The starting design was a helical minibinder of 88 residues, directed at a DUF2507 domain-containing protein from Priestia (the target sequence may be one domain of it).

Target: MEQREKQELDSLEEVEKEEERPSVTLEETIPLFGYELLRDIVLPDILGKETDNISYWAGKNIARVYPQPSLADLQTFFIRAGWGTLTLKKEQRSSLEFELSGPSVERRLHNKETCSFQLEAGFLAEQIQAQKGYTAEAEQWKKHRNKVVLSIVYDRRDILV

Starting design: PSEEEADRIVDRYFNSPEFKRASGLTRRERERQQRTFRSFLKRFEGGEEFTAKDALRAYLLLPLPSKTREGEEIADDLLRELLEAIAA

Modelled complex:
């Protein structure tokens, strides 16, 4: 009885220690409804018709506060932020095509009155600009089945100094 | 008309050295944001009611960092000048 109690306590301690090192765990999560309430209802009510444009700039600002120097860092940030699973699908001469997927993305796509992915688009554009050293911007996001396509274009002639 | 004056004011601010420095945006990004901001203003020149929420949205549309004193001062000056031009 005492041995099982200590083993359970040790197991809980180990879980907490591991969860502090890796990304967000179940003990650090919130309900998706709470996230959606703030993101897809409250924010658009405040921002109105300008939601997409303001969100794009806000995404660029977030990227400046939280620079992500690699693709792996970007993917980890998207999971931590609850934005979904980010996958690089195509790399072309002057563009990158990302795919955004996962349960939170699928749920948000079903609420099309307030659904916007411009926050993620602005974030990605700024990060790609910093990583590549060229001016970058996002094209309008596109729905593809239950996923989102985020295309970042950059101009190799517009070098950042 | 006041529309032409508003366009001139916006163009002057978005292309000023202070605005370029404070925004940290590239030329293409700044031009895109300028078009976005002008489109927003044109809704109210077309007779749409300008509310207190629209004033907030106007501030948030400007590509100026909220945590810098310079960015806030530029935004305030731009919006004050626009409001004076519309009232004239």
């Amino acid at each position: 009885m005492e041995q099982r109690e200590k083993q359970e306590l040790d197991s809980l301690e180990e879980v907490e220690k591991e969860e502090e090192r890796p990304s967000v765990t179940l003990e650090e999560t919130i309900p998706l409804f709470g996230y959606e309430l703030l993101r897809d209802i409250v924010l658009p009510d405040i921002l109105g018709k300008e939601t997409d444009n303001i969100s794009y700039w806000a995404g660029k600002n977030i990227a400046r506060v939280y620079p992500q120097p690699s693709l792996a860092d970007l993917q980890t940030f998207f999971i931590r932020a609850g934005w979904g699973t980010l996958t690089l699908k195509k790399e072309q001469r002057s563009s990158l095509e990302f795919e955004l997927s996962g349960p939170s993305v699928e749920r948000r796509l079903h609420n099309k009155e307030t659904c916007s992915f411009q926050l993620e688009a602005g974030f990605l554009a700024e990060q790609i600009q910093a990583q590549k050293g060229y001016t970058a911007e996002a094209e309008q996001w596109k729905k593809h089945r239950n996923k989102v396509v985020l295309s970042i274009v950059y101009d190799r002639r517009d070098i950042l100094v | 008309p006041s529309e032409e004056e508003a366009d001139r004011i916006v163009d002057r601010y978005f292309n000023s050295p202070e605005f370029k420095r404070a925004s940290g945006l590239t030329r293409r990004e700044r031009e895109r944001q300028q078009r976005t901001f002008r489109s927003f203003l044109k809704r109210f020149e077309g007779g749409e009611e300008f509310t207190a929420k629209d004033a907030l949205r106007a501030y948030l549309l400007l590509p100026l960092p909220s945590k810098t004193r310079e960015g806030e001062e530029i935004a305030d000056d731009l919006l004050r000048e626009l409001l004076e031009a519309i009232a004239a």

The binder sat against the target mainly through its third and fourth helices. Early in the third, Arg28, Glu29 and Arg32 formed salt bridges with the target's Asp155, Lys60 and Glu137. Further along, Thr36, Phe40 and Arg43, with Arg57, Leu60 and Leu61 of the fourth helix, covered a largely helical stretch from the target's Ile46 to Ile54. The binder's loop residues Leu25 and Pro63 lay against the target's Trp57.

All structures and binding effects described here were computed, not measured. Each trial mutated the template, meaning the best design up to that point.

Trial 1 made R32V and R43N. Arg32 had paired with the target's Glu137 and hydrogen-bonded to the Ala138 backbone, while Arg43 had paired with the target's Glu50, close to Lys49. Predicted binding was greatly reduced, and the variant could not be placed reliably. Neither short, neutral replacement can form a salt bridge, which may explain the loss.

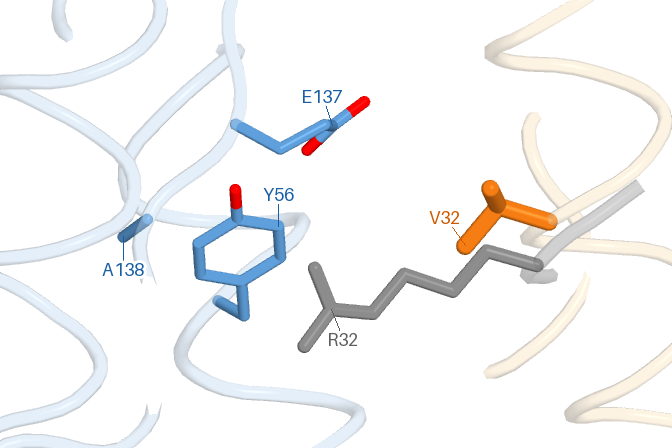
R32V near the target's Tyr56, Glu137 and Ala138, with the old side chain gray, the new one orange and target residues blue. Only one of the repeated predictions is pictured each time, with dashes for its possible hydrogen bonds; some don't hold up in repeat predictions, and the text doesn't count them.

Trial 2 combined E48S and L61I. Glu48, in a loop, had only grazed the target's Lys49, whereas Leu61 had rested against the target's Glu50, Asn53 and Ile54. The variant was expected to be a much weaker binder and had no dependable pose. Isoleucine branches nearer the backbone than leucine and may have fitted poorly, though the mutations were not separated.

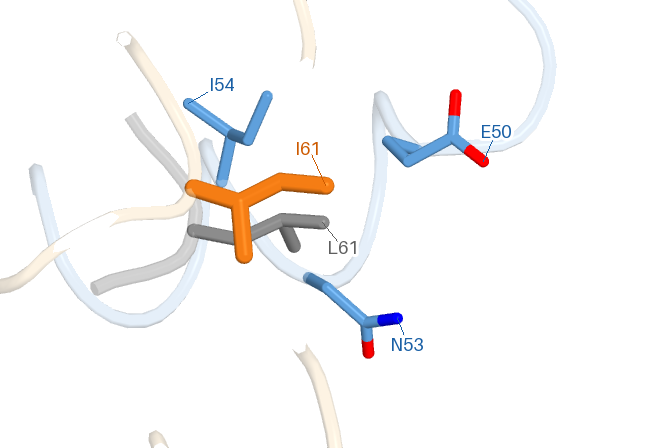
L61I beside the target's Glu50, Asn53 and Ile54.

Trial 3 introduced T26N, E29I and K53R. On the target, Thr26 had touched Thr135, Glu29 had paired with Lys60 while lying near the like-charged Glu126, and Lys53 had brushed Asp45. Together they were predicted to destabilize the complex severely, leaving its arrangement uncertain. Loss of the Glu29 salt bridge is one possible cause.

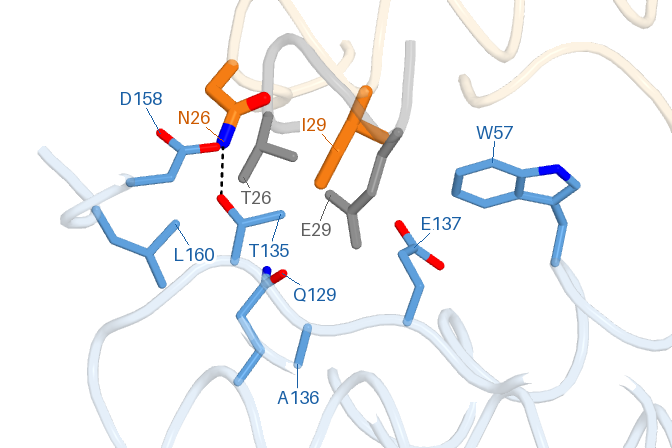
E29I and T26N, with target residues including Trp57, Thr135 and Glu137.

Trial 4 paired L56M with L60E. Leu56 had made slight contact with the target's Ile46, and Leu60 had leaned on the target's Ile54. Predicted binding fell sharply, and no trustworthy pose emerged. A carboxylate against a hydrophobic side chain would be costly, making L60E the likelier culprit.

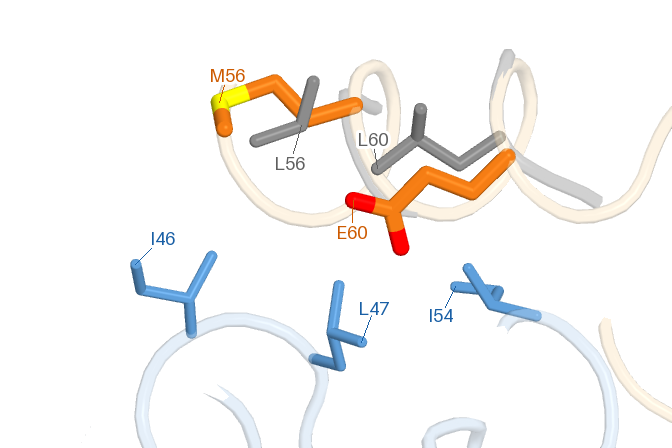
L60E and L56M near the target's Ile46, Leu47 and Ile54.

Trial 5 made G24V and E48D. The Gly24 backbone had hydrogen-bonded to the target's Arg64, and Glu48 had lain at the edge of the target's Lys49. Predicted binding was essentially unchanged, so the template stayed. Val24 kept the hydrogen bond and added contact with the target's Trp57 and Arg64, but Asp48 made no lasting contact and the binder's Ser23 lost its backbone bond to Arg64. Gains and losses may have cancelled.

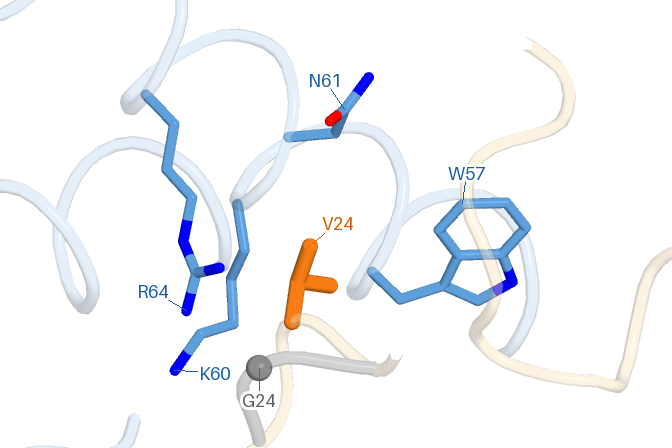
G24V with the target's Trp57, Lys60, Asn61 and Arg64.

Trial 6 brought together R43E, E48W and L61R, replacing the partner of the target's Glu50, the marginal contact with its Lys49 and the leucine over its Ile54. A far weaker binder was predicted, with no settled position on the target. Glu43 would face a like charge in Glu50, and Arg61 would bring charge to a partly hydrophobic patch; either could have contributed.

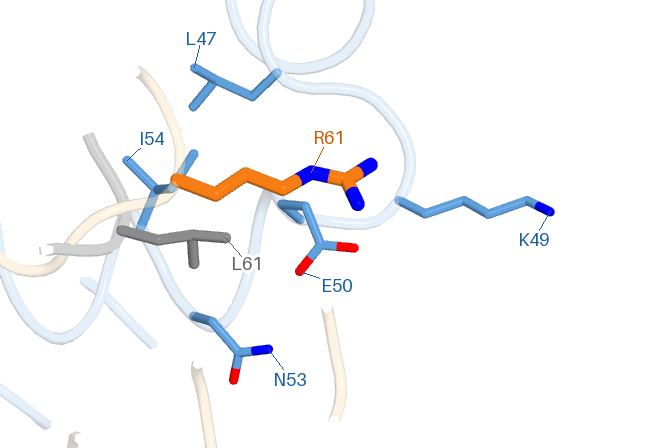
L61R among the target's Leu47, Lys49, Glu50, Asn53 and Ile54.

Trial 7 tested E48I and L61K, again changing the residue near the target's Lys49 and the one against its Glu50, Asn53 and Ile54. The pair was predicted to be strongly destabilizing, and the pose was unresolved. The poor showing of isoleucine, arginine and lysine suggests that position 61 suited leucine's shape as well as its hydrophobicity, although Glu48 changed each time too.

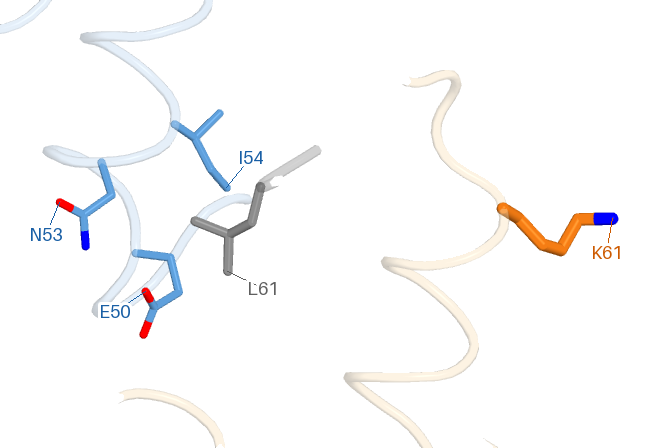
L61K next to the target's Glu50, Asn53 and Ile54.

Trial 8 made E29K and R32G, at the residues that had paired with the target's Lys60 and Glu137. Predicted binding was reduced, and the model gave no reliable placement. Lys29 would probably repel Lys60, while glycine removes the arginine side chain and tends to loosen a helix.

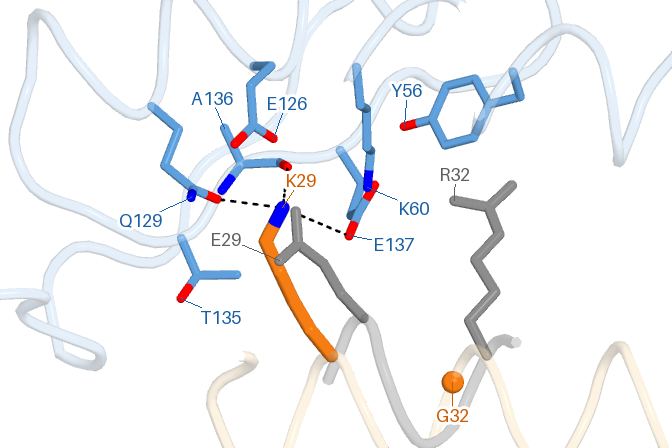
E29K and R32G, with target residues including Tyr56, Lys60, Glu126 and Glu137.

Trial 9 introduced Q33L and T36I in the third helix. Gln33 had scarcely reached the target's Trp57, and Thr36 had touched the target's Asn53. Predicted binding improved, and this variant became the template. Both new side chains lay against Trp57, with Ile36 keeping the Asn53 contact. The binder's Glu29 and Arg32 also met the ring, while Ser23 lost its bond to the target's Arg64. Fuller burial of the tryptophan probably accounted for the gain.

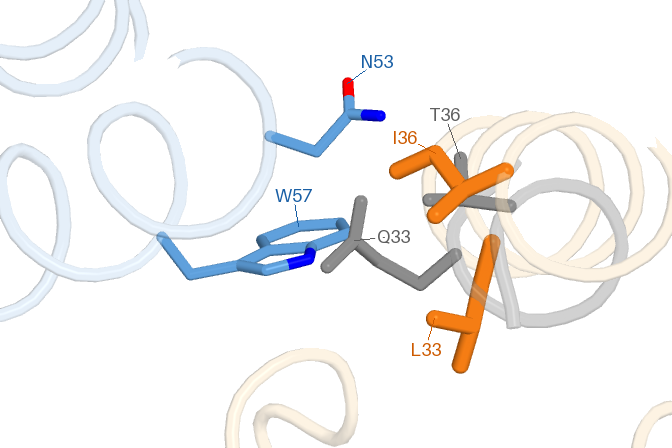
T36I and Q33L with the target's Asn53 and Trp57.

Trial 10 combined E29Y, F40H and R57Y. Glu29 had contacted the target's Trp57 and Lys60, and Phe40 its Glu50. Arg57 had hydrogen-bonded to the target backbone at Asp45, Ile46 and Leu47 and lain against Leu47 and Glu50. The variant was expected to bind much more weakly and could not be positioned with confidence. A lost salt bridge or ill-fitting rings could have been responsible.

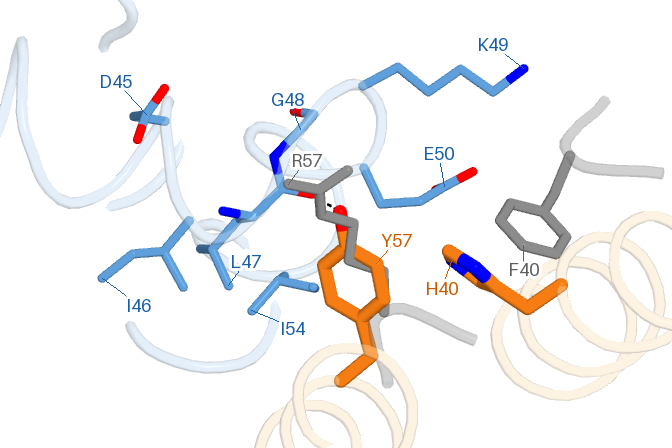
R57Y and F40H beside the target's Asp45 to Glu50 and Ile54.

Trial 11 made E29Q and I36N. Both old residues had touched the target's Trp57, with Glu29 also reaching its Lys60 and Ile36 its Asn53. Predicted binding dropped steeply, with no clear pose. Glutamine keeps glutamate's size without its charge, and asparagine is a polar substitute for isoleucine, so both the salt bridge and the tryptophan's cover may have suffered.

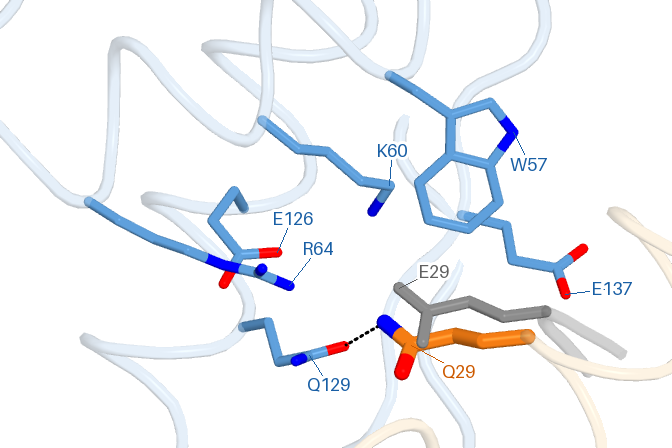
E29Q with target residues including Trp57, Lys60, Arg64 and Glu126.

Trial 12 paired Y13R, at a first-helix position with no regular target contact, with I36T, reverting the residue over the target's Asn53 and Trp57. The complex was predicted to be much less stable. Thr36 kept Asn53 but no longer reached Trp57, and the binder's Glu48 lost a salt bridge that it made in the template with the target's Lys49. This fits a preference for isoleucine at 36, though Arg13, still off the interface, might have disturbed the fold.

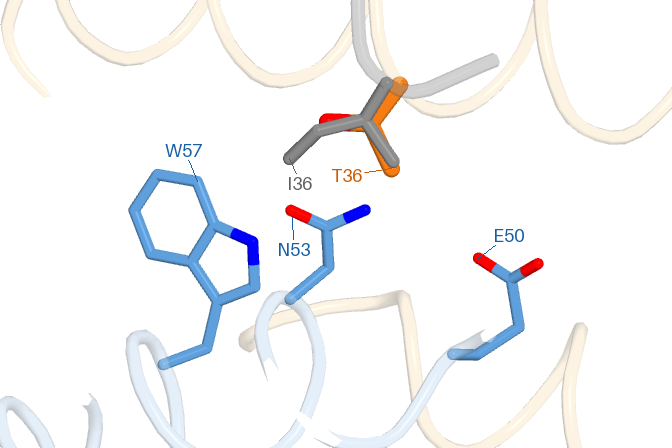
I36T near the target's Glu50, Asn53 and Trp57.

Trial 13 tested R8E, L33E and R57Q. Arg8 had been off the interface, Leu33 against the target's Trp57, and Arg57 bonded to the target's Asp45 to Leu47 backbone. A much weaker binder was predicted. Gln57 retained the Leu47 bond and Glu50 contact, while Glu33 only skimmed the target's Tyr56. The binder's Glu29 and Arg32 also left Trp57, although Leu25 regained it. Uncovering the ring was plausibly the main cost.

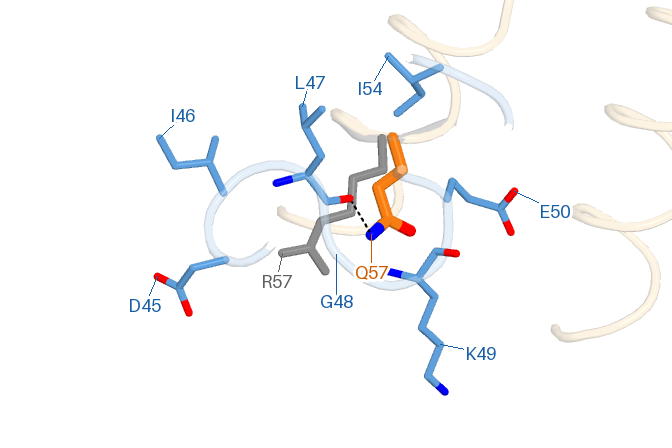
R57Q beside the target's Asp45 to Glu50 and Ile54.

Trial 14 made L33V, R57E and P63E. Leu33 and Pro63 had flanked the target's Trp57, and Arg57 had held the target backbone around Ile46. Predicted binding stayed about level, and the template was kept. Val33 still touched Trp57; Glu63 and Ile36 did not, but the binder's Pro65 moved in. Glu57 lay against the target's Leu47 and Glu50, despite the like charge, and bonded to the Lys49 backbone. The binder's Lys53 picked up the target's Asp45 backbone. With such compensation, Arg57 was apparently replaceable.

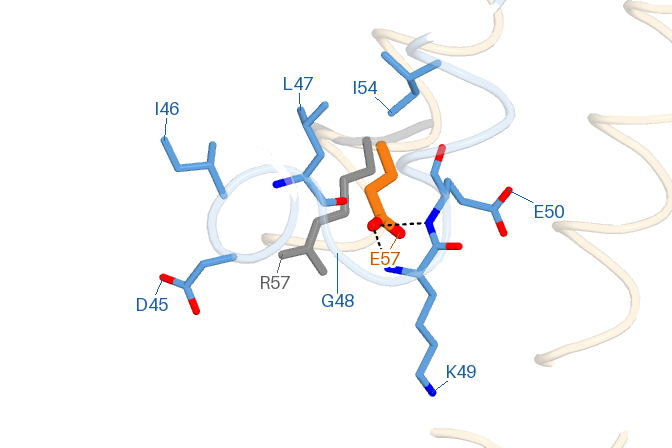
R57E beside the target's Asp45 to Glu50 and Ile54.

Trial 15 combined L33I and R43Y. Leu33 had covered the target's Trp57, and Arg43 had lain along the target's Lys49 while pairing with Glu50. Predicted binding was heavily reduced, and the pose became uncertain. Since the similarly branched valine had been tolerated at 33, suspicion falls more on the lost Arg43 salt bridge.

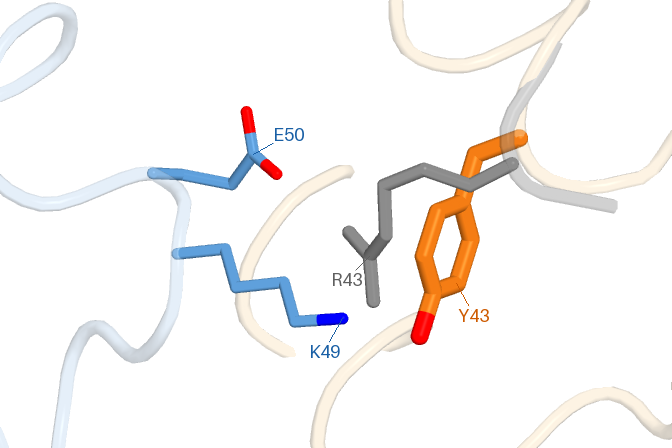
R43Y with the target's Lys49 and Glu50.

Trial 16 introduced P1S, F14L and L41A, at the N terminus and in the first and third helices. None of the old residues had consistently touched the target. The mutations were predicted to stabilize the complex greatly and were carried forward. The new residues also stayed off the interface, but Arg28 gained contact with the target's Thr135, Glu29 a salt bridge to its Arg64, and Arg32 a hydrogen bond to its Tyr56. Smaller side chains may have let the helices settle differently, though the contacts do not reveal the cause.

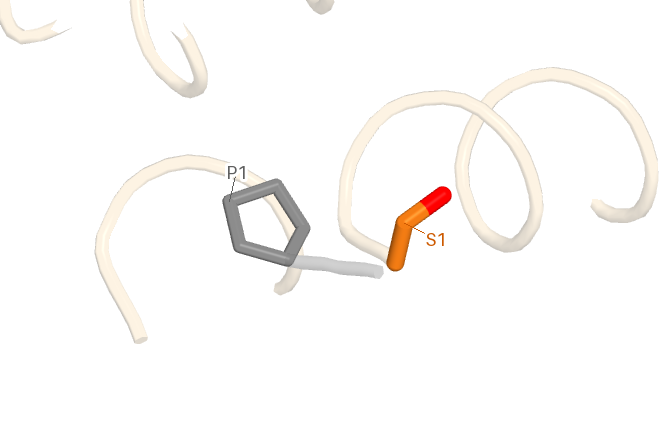
P1S, with no target residue close enough to be drawn.

The best design overall was that of trial 16, carrying P1S, F14L, Q33L, T36I and L41A. It had a confidently modelled interface and was expected to be a far stronger binder than the starting design.

Final design: SSEEEADRIVDRYLNSPEFKRASGLTRRERERLQRIFRSFAKRFEGGEEFTAKDALRAYLLLPLPSKTREGEEIADDLLRELLEAIAA

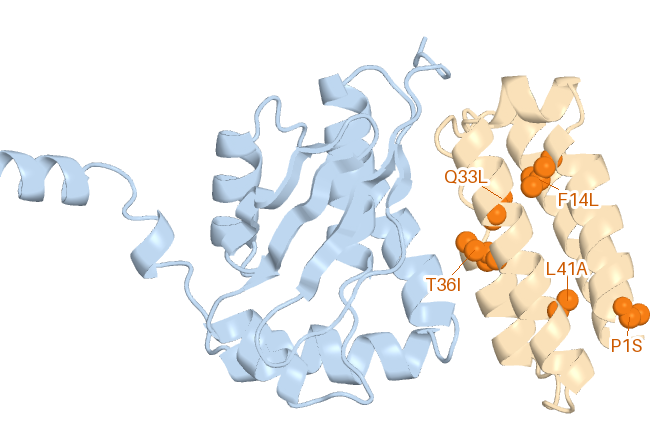
The final complex, with the target pale blue, the binder pale orange and side chains that differ from the start as orange spheres.

For this target, the predictions favor hydrophobic cover for Trp57, supplied by the binder's Leu33 and Ile36, and for Ile54, supplied by Leu60 and Leu61. Around these patches they favor complementary charges: glutamate at 29 for the target's Lys60 and Arg64, arginine at 32 for its Glu137, and arginine at 43 for its Glu50. The binder's Arg27 and Arg28 also paired with the target's Asp158 and Asp155, but were never varied. Positions 24, 57 and 63 showed some latitude, and residues away from the interface were worth exploring.

The predictions argue against polar or charged residues at 33, 36, 60 and 61, against isoleucine at 61, and against removing or reversing the charges at 29, 32 and 43. Every trial changed several residues at once, so each of these preferences remains an inference.